Mutating a helical minibinder against PixA

The binder covers an extended surface of strands and loops on PixA, a protein from Xenorhabdus. At one end lie a loop and a strand carrying an arginine. The middle mixes acidic side chains with methionines and valines, and the far end offers a proline-containing loop with exposed backbone.

Target sequence: MKMIDILMAIRTEDIINDYGKLSKDINKPVSLHPSVVYDKYIRILPEDEKVVSIDDVGDIVIKANVGDMIRFNGITLNNNPMYSISVLKFAPMAEKMIQEDVVKMMDLPKVEHYIKMMPVMKMDNPLDVDMQKIKSYYWMIEVNELPYHGSVRVMYYECIIGIYKEGVLQGYVAIEPGIVLDNK

The binder has 64 residues and lays its first helix along this surface.

Starting sequence: MTEKERRQNAITTLIRAAHKIKSELSYVRSQIERAGDESGFTDEEVERLRRELEKVERELDKVL

The predicted pose of the binder on its target:
Amino acid sequence: MKMIDILMAIRTEDIINDYGKLSKDINKPVSLHPSVVYDKYIRILPEDEKVVSIDDVGDIVIKANVGDMIRFNGITLNNNPMYSISVLKFAPMAEKMIQEDVVKMMDLPKVEHYIKMMPVMKMDNPLDVDMQKIKSYYWMIEVNELPYHGSVRVMYYECIIGIYKEGVLQGYVAIEPGIVLDNK
Amino acid sequence: MTEKERRQNAITTLIRAAHKIKSELSYVRSQIERAGDESGFTDEEVERLRRELEKVERELDKVL
């Protein structure tokens, strides 16, 4: 079993600049433009580029083994540090074209929460740290089967991201990441 | 490569292409729903755009 970690670095200021007012209805998120999303708004940062890559059509190609765990989390990548994000939904899309066997290969994504102690230098004592208890999460997908040798399978997901500024919801955006399970 | 593997890869290629087409249409729908708030479109104009998009979606469903 191996953890395959993928970080999504989200350029929130670019999203807000280009899209303006975002929807505050989680059932009607603003779709980011699919042909430019991974070039312009979201940088996919894999732990291991030999295991995870982004192909030329923008899908996430993963060379995993059975029992591997794919873990997603997000951060902001912008000039204004007061922006923050959460990945609020990560679910398979209901597609007529999805082959039924691919749903057996990858589990439904599950959110898992964890606690991290983070040292932050004190403003009034530069040789001392304040330990911050940070509650965070990741979305996790277990790989249960591989496609036939020499072949690939794809699953598309709806991923809804909430964008916040100083704790105030700015709105919801959606992307449709594709995960290509590669057994070539 | 077996015929089974070739068929599998071809099906995956078609699924990916079909998804990209449908994803672009979903983006267009998102833009139509924002047109009133962002660009001053009237409710009637937005509804007309919805109907035109629905026509495109219906034709696409016949082939995808």
């Amino acid at each position: 079993m191996k953890m395959i970690d993928i970080l999504m670095a989200i350029r929130t200021e670019d999203i807000i600049n280009d899209y303006g007012k975002l929807s505050k209805d989680i059932n009607k998120p603003v779709s980011l433009h699919p042909s430019v999303v991974y070039d312009k708004y979201i940088r996919i940062l894999p732990e291991d580029e030999k295991v995870v890559s982004i192909d030329d059509v923008g899908d996430i190609v993963i060379k995993a083994n059975v029992g591997d765990m794919i873990r997603f989390n997000g951060i902001t990548l912008n000039n204004n540090p007061m922006y923050s994000i959460s990945v609020l939904k990560f679910a398979p899309m209901a597609e007529k074209m999805i082959q039924e066997d691919v749903v057996k290969m990858m589990d439904l994504p599950k959110v898992e929460h964890y606690i991290k102690m983070m040292p932050v230098m004190k403003m009034d004592n530069p040789l001392d740290v304040d330990m911050q208890k940070i509650k965070s999460y990741y979305w996790m997908i277990e790989v249960n089967e591989l496609p036939y040798h020499g072949s690939v399978r794809v699953m598309y997901y709806e991923c809804i991201i909430g964008i916040y500024k100083e704790g105030v919801l700015q709105g919801y955006v959606a992307i449709e990441p594709g995960i290509v399970l590669d057994n070539k | 490569m077996t015929e089974k593997e070739r068929r599998q890869n071809a099906i995956t290629t078609l699924i990916r292409a079909a998804h990209k087409i449908k994803s672009e249409l979903s983006y267009v729908r998102s833009q139509i729903e924002r047109a009133g708030d962002e660009s001053g479109f009237t409710d009637e104009e937005v509804e007309r755009l919805r109907r035109e998009l629905e026509k495109v979606e219906r034709e696409l469903d016949k082939v995808l």

All structures here are computed, and each change in binding is a prediction rather than a measurement. Every round applies mutations to the baseline, the best design so far.

1. Q8R/E24D is predicted to be very harmful. In the baseline, binder Q8 hydrogen-bonds to target R153, and binder E24 rests against target P34. The variant cannot be placed reliably, so its contacts are unknown. Repulsion between the new arginine and R153 is plausible, though the shorter side chain at position 24 may also matter.

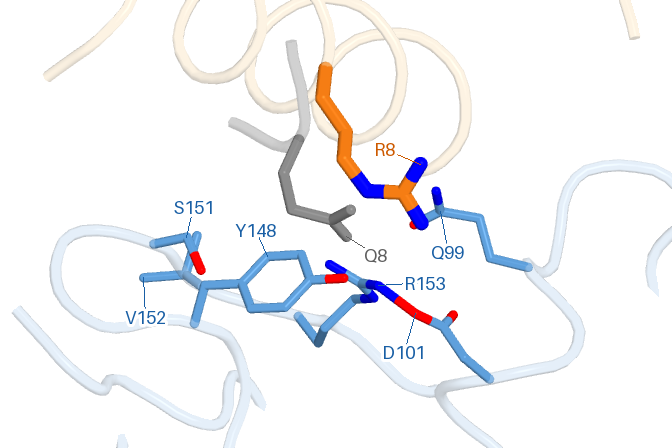
Q8R is overlaid on the earlier pose near target Y148, S151 and R153, with the old side chain gray, the new one orange and target residues blue. These views use one predicted model apiece and draw its polar contacts as dashes; some don't hold up in repeat predictions, and the text doesn't count them.

2. Q8H/K20A is expected to hurt. Alanine cannot reproduce the salt bridge from binder K20 to target D59, and histidine may not replace the glutamine's bond to target R153. Both explanations are tentative, since the variant's position is again uncertain. The starting design remains the baseline.

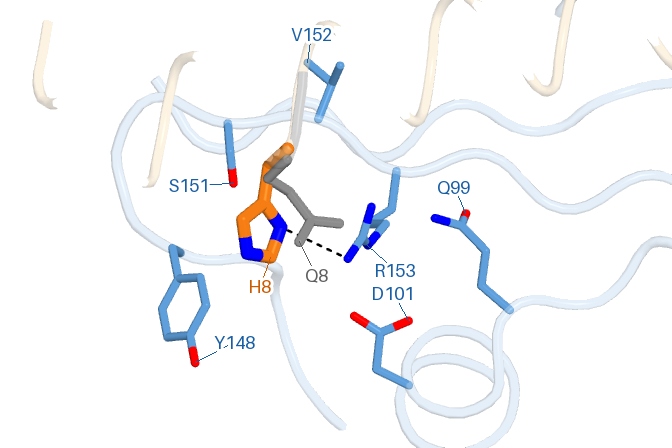
Q8H is shown with target Y148, S151 and R153.

3. With S26R/S30N, the modelled interaction gets stronger. Binder S26 hardly reaches the target, whereas R26 lies against target M93 and forms salt bridges with E95 and E176. Binder N30 keeps the serine's bond to the backbone of target S31 and adds one to that of P29. Longer polar side chains seem to suit both sites, though their contributions cannot be separated. Both mutations are carried forward.

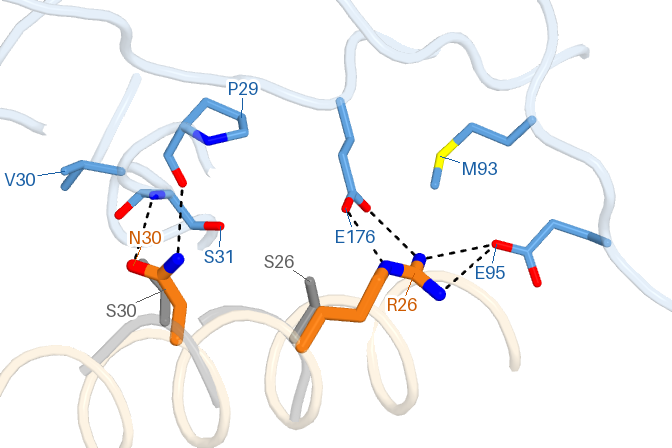
S26R and S30N are shown with target P29, S31, M93, E95 and E176.

4. E5L/K22H is predicted to be harmless, but brings no gain and is not kept. Binder E5 lies against target H149, while leucine only brushes that loop. Binder K22 grazes target E95, and histidine finds no stable partner. Neither original contact appears essential.

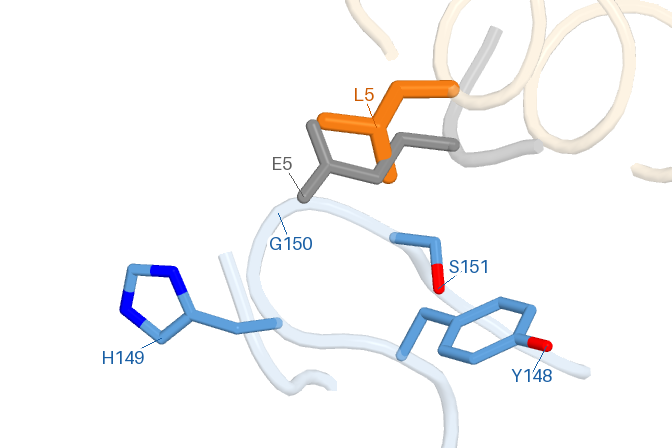
E5L is shown beside target Y148, H149, G150 and S151.

5. R26F/R34V makes the modelled interaction much weaker. Phenylalanine forfeits the salt bridges to target E95 and E176. Valine still touches target V30, but loses the hydrogen bonds from binder R34 to the backbone of target Y19 and K21. Nonpolar groups probably serve these polar partners poorly, and the baseline keeps both arginines.

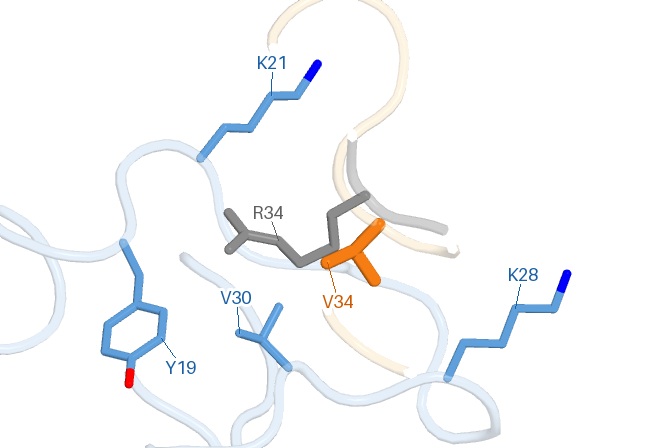
R34V is shown with target Y19, K21 and V30.

6. Q8E/E24M is predicted to be helpful. Binder position 8 exchanges contacts with target P147, Y148 and S151 for a salt bridge to R153, a charge match consistent with the poor result for arginine in round 1. Binder M24 gives up a bond to the backbone of target S35 but lies against both H33 and P34, rings that may suit a flexible nonpolar chain. The pair enters the baseline.

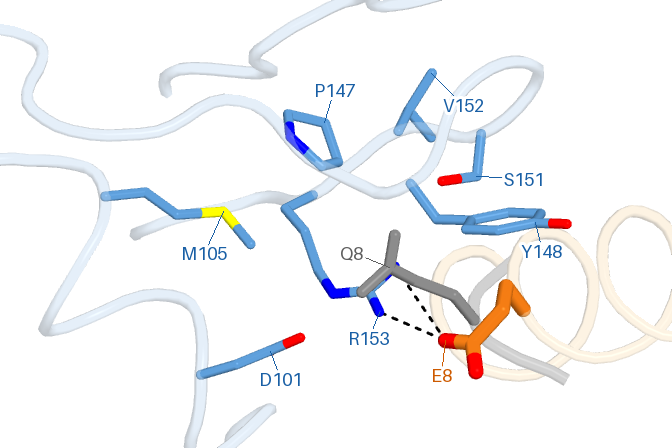
Q8E is shown with target P147, Y148, S151 and R153.

7. R34K/D61H is expected to hurt and is set aside. Binder K34 retains the bond to the backbone of target Y19 but loses target K21 and V30, suggesting that charge alone cannot replace arginine's broad, hydrogen-bonding tip. However, the bond from the backbone of binder D61, in the second helix, to target K96 also disappears and may share responsibility.

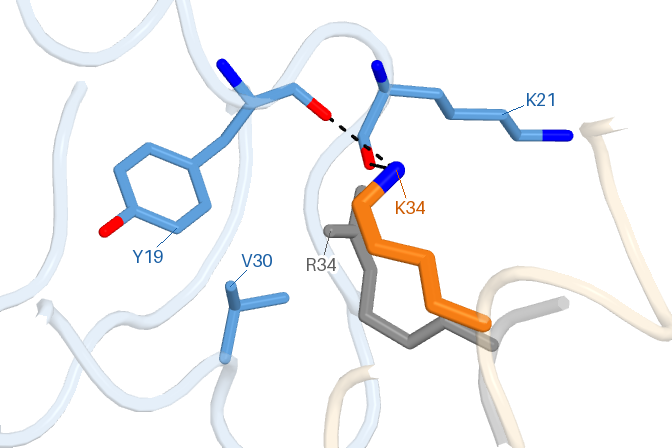
R34K is shown with target Y19, K21 and V30.

8. N9L/I11L leaves predicted binding about the same. Binder L9 loses the asparagine's bonds to the backbone of target G150 and V152, and binder T12 also loses its bond to V152. Meanwhile, binder L11 settles against target Q99. Either those bonds contribute little or the new packing offsets them. The baseline stands.

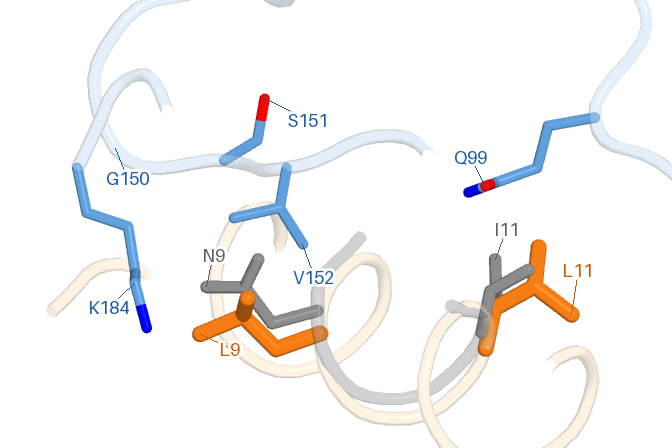
N9L and I11L are shown with target Q99, G150 and V152.

9. I11E/E47A is expected to help. Binder I11 only skims target Q99, but E11 forms a salt bridge with target R153. Binder E8 gives up its own bridge while staying against R153 and bonding to target S151. Position 47, in the second helix, has no lasting target contact before or after, so E11 is the likelier cause, though it is not tested alone. Both mutations are retained.

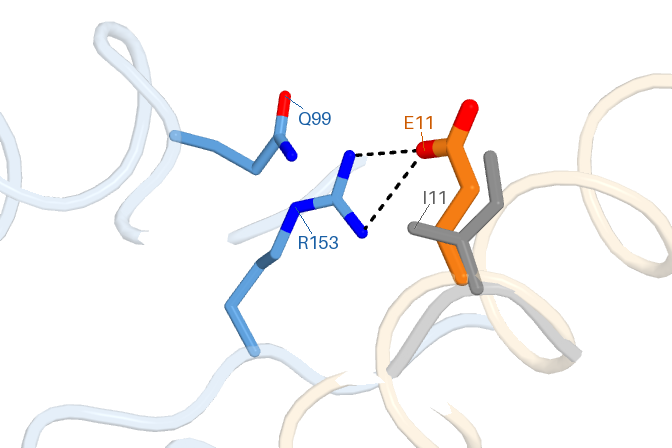
I11E is shown with target Q99 and R153.

10. With T12Y/M24Y, the modelled interaction gets weaker. Binder Y12 adds packing against target Q99 and V102 but loses the threonine's hydrogen bonds to R153 and the V152 backbone. Binder Y24 touches target H33 and P34, as methionine does. The contacts thus point toward position 12, where a small polar residue may fit better. Neither mutation is kept.

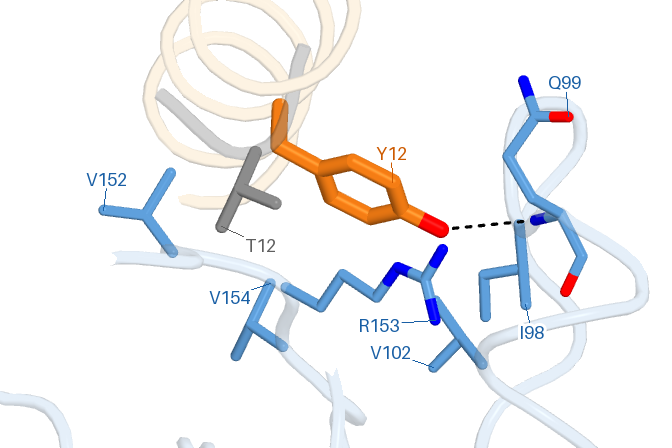
T12Y is shown with target Q99, V102, V152 and R153.

11. A10R/S23A is predicted to be harmful and is dropped. Binder A23 still meets target P34 but lacks the hydroxyl that bonds to target E176. Binder position 10 makes no persistent contact with either side chain. The missing bond is the simplest explanation, although an indirect effect of the arginine remains possible.

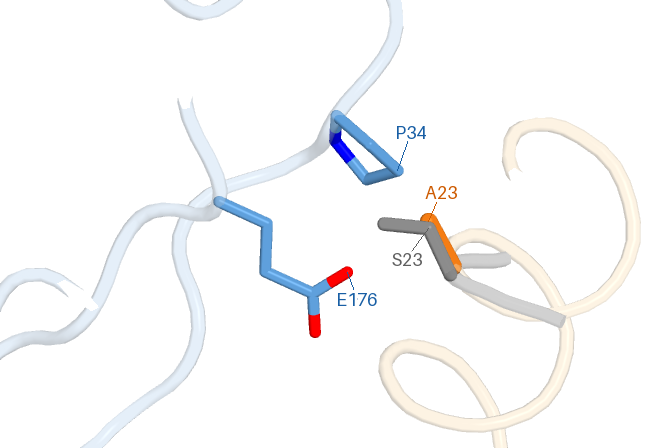
S23A is shown with target P34 and E176.

12. H19R/K20Y is expected to hurt greatly. Binder H19 bonds to target E95 and E176 and rests on Y156, whereas R19 engages target K96 instead. Binder Y20 touches target S35 and V57 but loses the salt bridge to D59. The whole binder shifts, suggesting that one or both original residues help set its position. Both stay in the baseline.

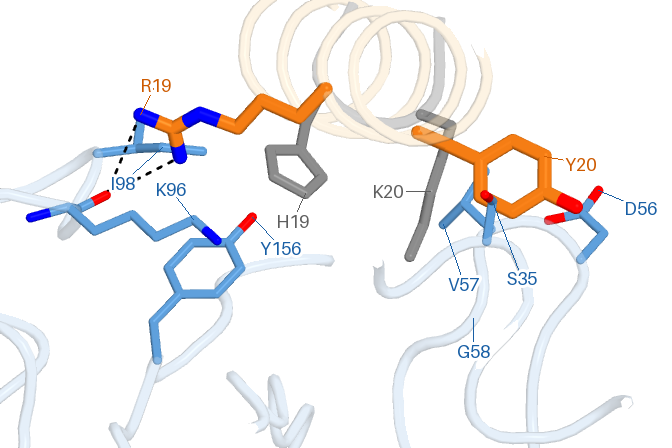
H19R and K20Y are shown near target S35, V57, K96 and Y156, with the old binder overlaid on the new pose.

13. K22E/Y27W is predicted to be neutral and is not adopted. Binder W27 covers target S31 through P34 as tyrosine does, adding hydrogen bonds to target Y19 and the S31 backbone. Binder E22, however, puts a negative charge near target E95, which loses its salt bridge to binder R26. A gain and a penalty may be cancelling.

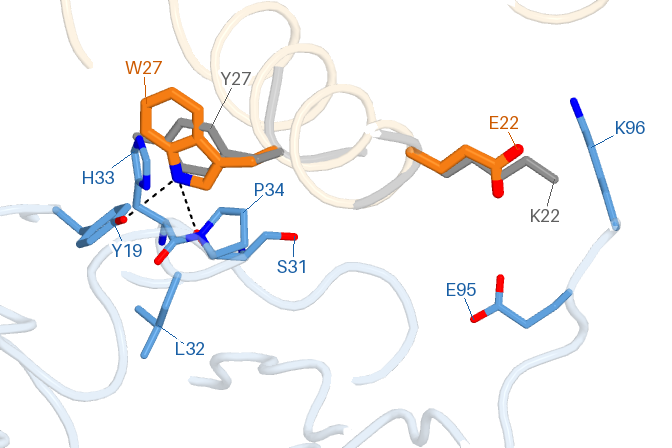
K22E and Y27W are shown with target Y19, S31, P34 and E95.

14. K4E/L14Y weakens the modelled interaction, so the baseline is unchanged. Binder position 4 touches target Y148 with either charge, and binder Y14 meets target M97 more fully than leucine does. Nearby, binder E5 and I15 lose contact with Y148 and M97, respectively. These small exchanges do not clearly explain the result.

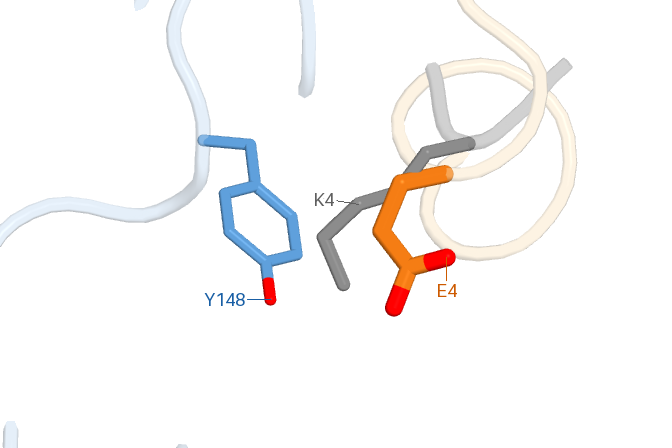
K4E is shown beside target Y148.

15. I15R/K22F is predicted to be harmful and is not retained. Binder R15 preserves the isoleucine's packing against target M97 and Q99 and adds bonds to the K96 and M97 backbone. Binder F22 also reaches M97, but binder E8 loses contacts with target S151 and R153. That disturbance, or the cost of partly burying a charge, may outweigh the additions.

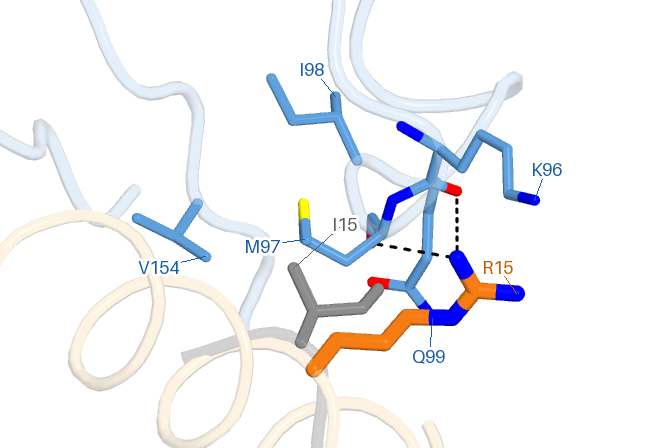
I15R is shown with target K96, M97 and Q99.

16. D61N/L64I is predicted to be harmless, without improving on the baseline. Binder N61 keeps the bond to target K96, understandably, since it uses the binder's backbone. At the binder's end, I64 rests on target M97, which leucine only brushes, with no evident benefit.

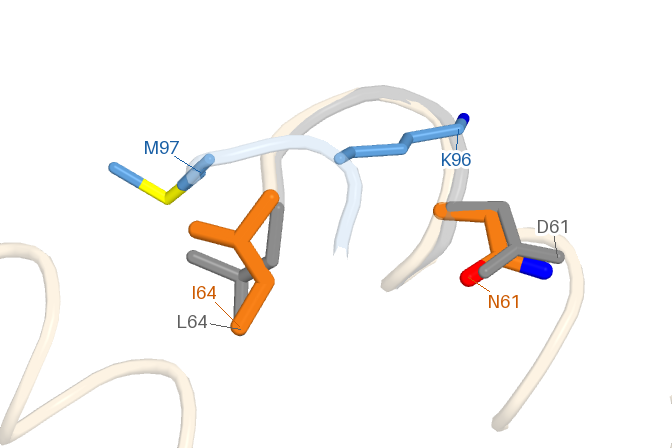
D61N and L64I are shown with target K96 and M97.

The best design is the baseline from round 9, carrying Q8E/I11E/E24M/S26R/S30N/E47A. Its predicted binding is far better than that of the starting design, and its interface is modelled with confidence.

Final sequence: MTEKERRENAETTLIRAAHKIKSMLRYVRNQIERAGDESGFTDEEVARLRRELEKVERELDKVL

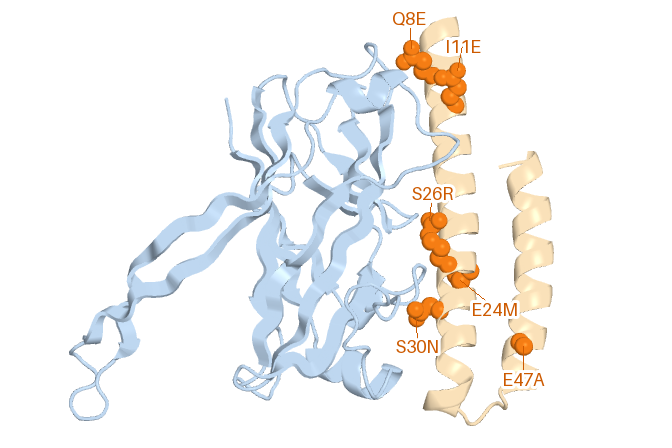
The final complex is shown with the target pale blue, the binder pale orange and side chains that differ from the start as orange spheres.

The predictions favor a helix whose chemistry follows the target's along its length. Near target R153, they favor glutamates at binder positions 8 and 11 and a small polar residue at 12, followed by nonpolar I15 against target M97 and Q99. In the acidic middle, binder K20 pairs with target D59, while H19, S23 and R26 converge on target E176. Binder R16 bridges target D55 and D59, though it is never varied. At the far end, the favored design lays binder M24 and an aromatic residue at 27 over target H33 and P34, with binder N30 and R34 hydrogen-bonding to the target backbone.

The predictions disfavor a positive charge at binder position 8, bulk at 12, arginine at 15 or 19, and loss of the polar contacts at 20, 23, 26 and 34. Because the mutations come in pairs, each preference is an inference. Across them, matched charges and well-placed hydrogen bonds appear to count for more than added contact alone.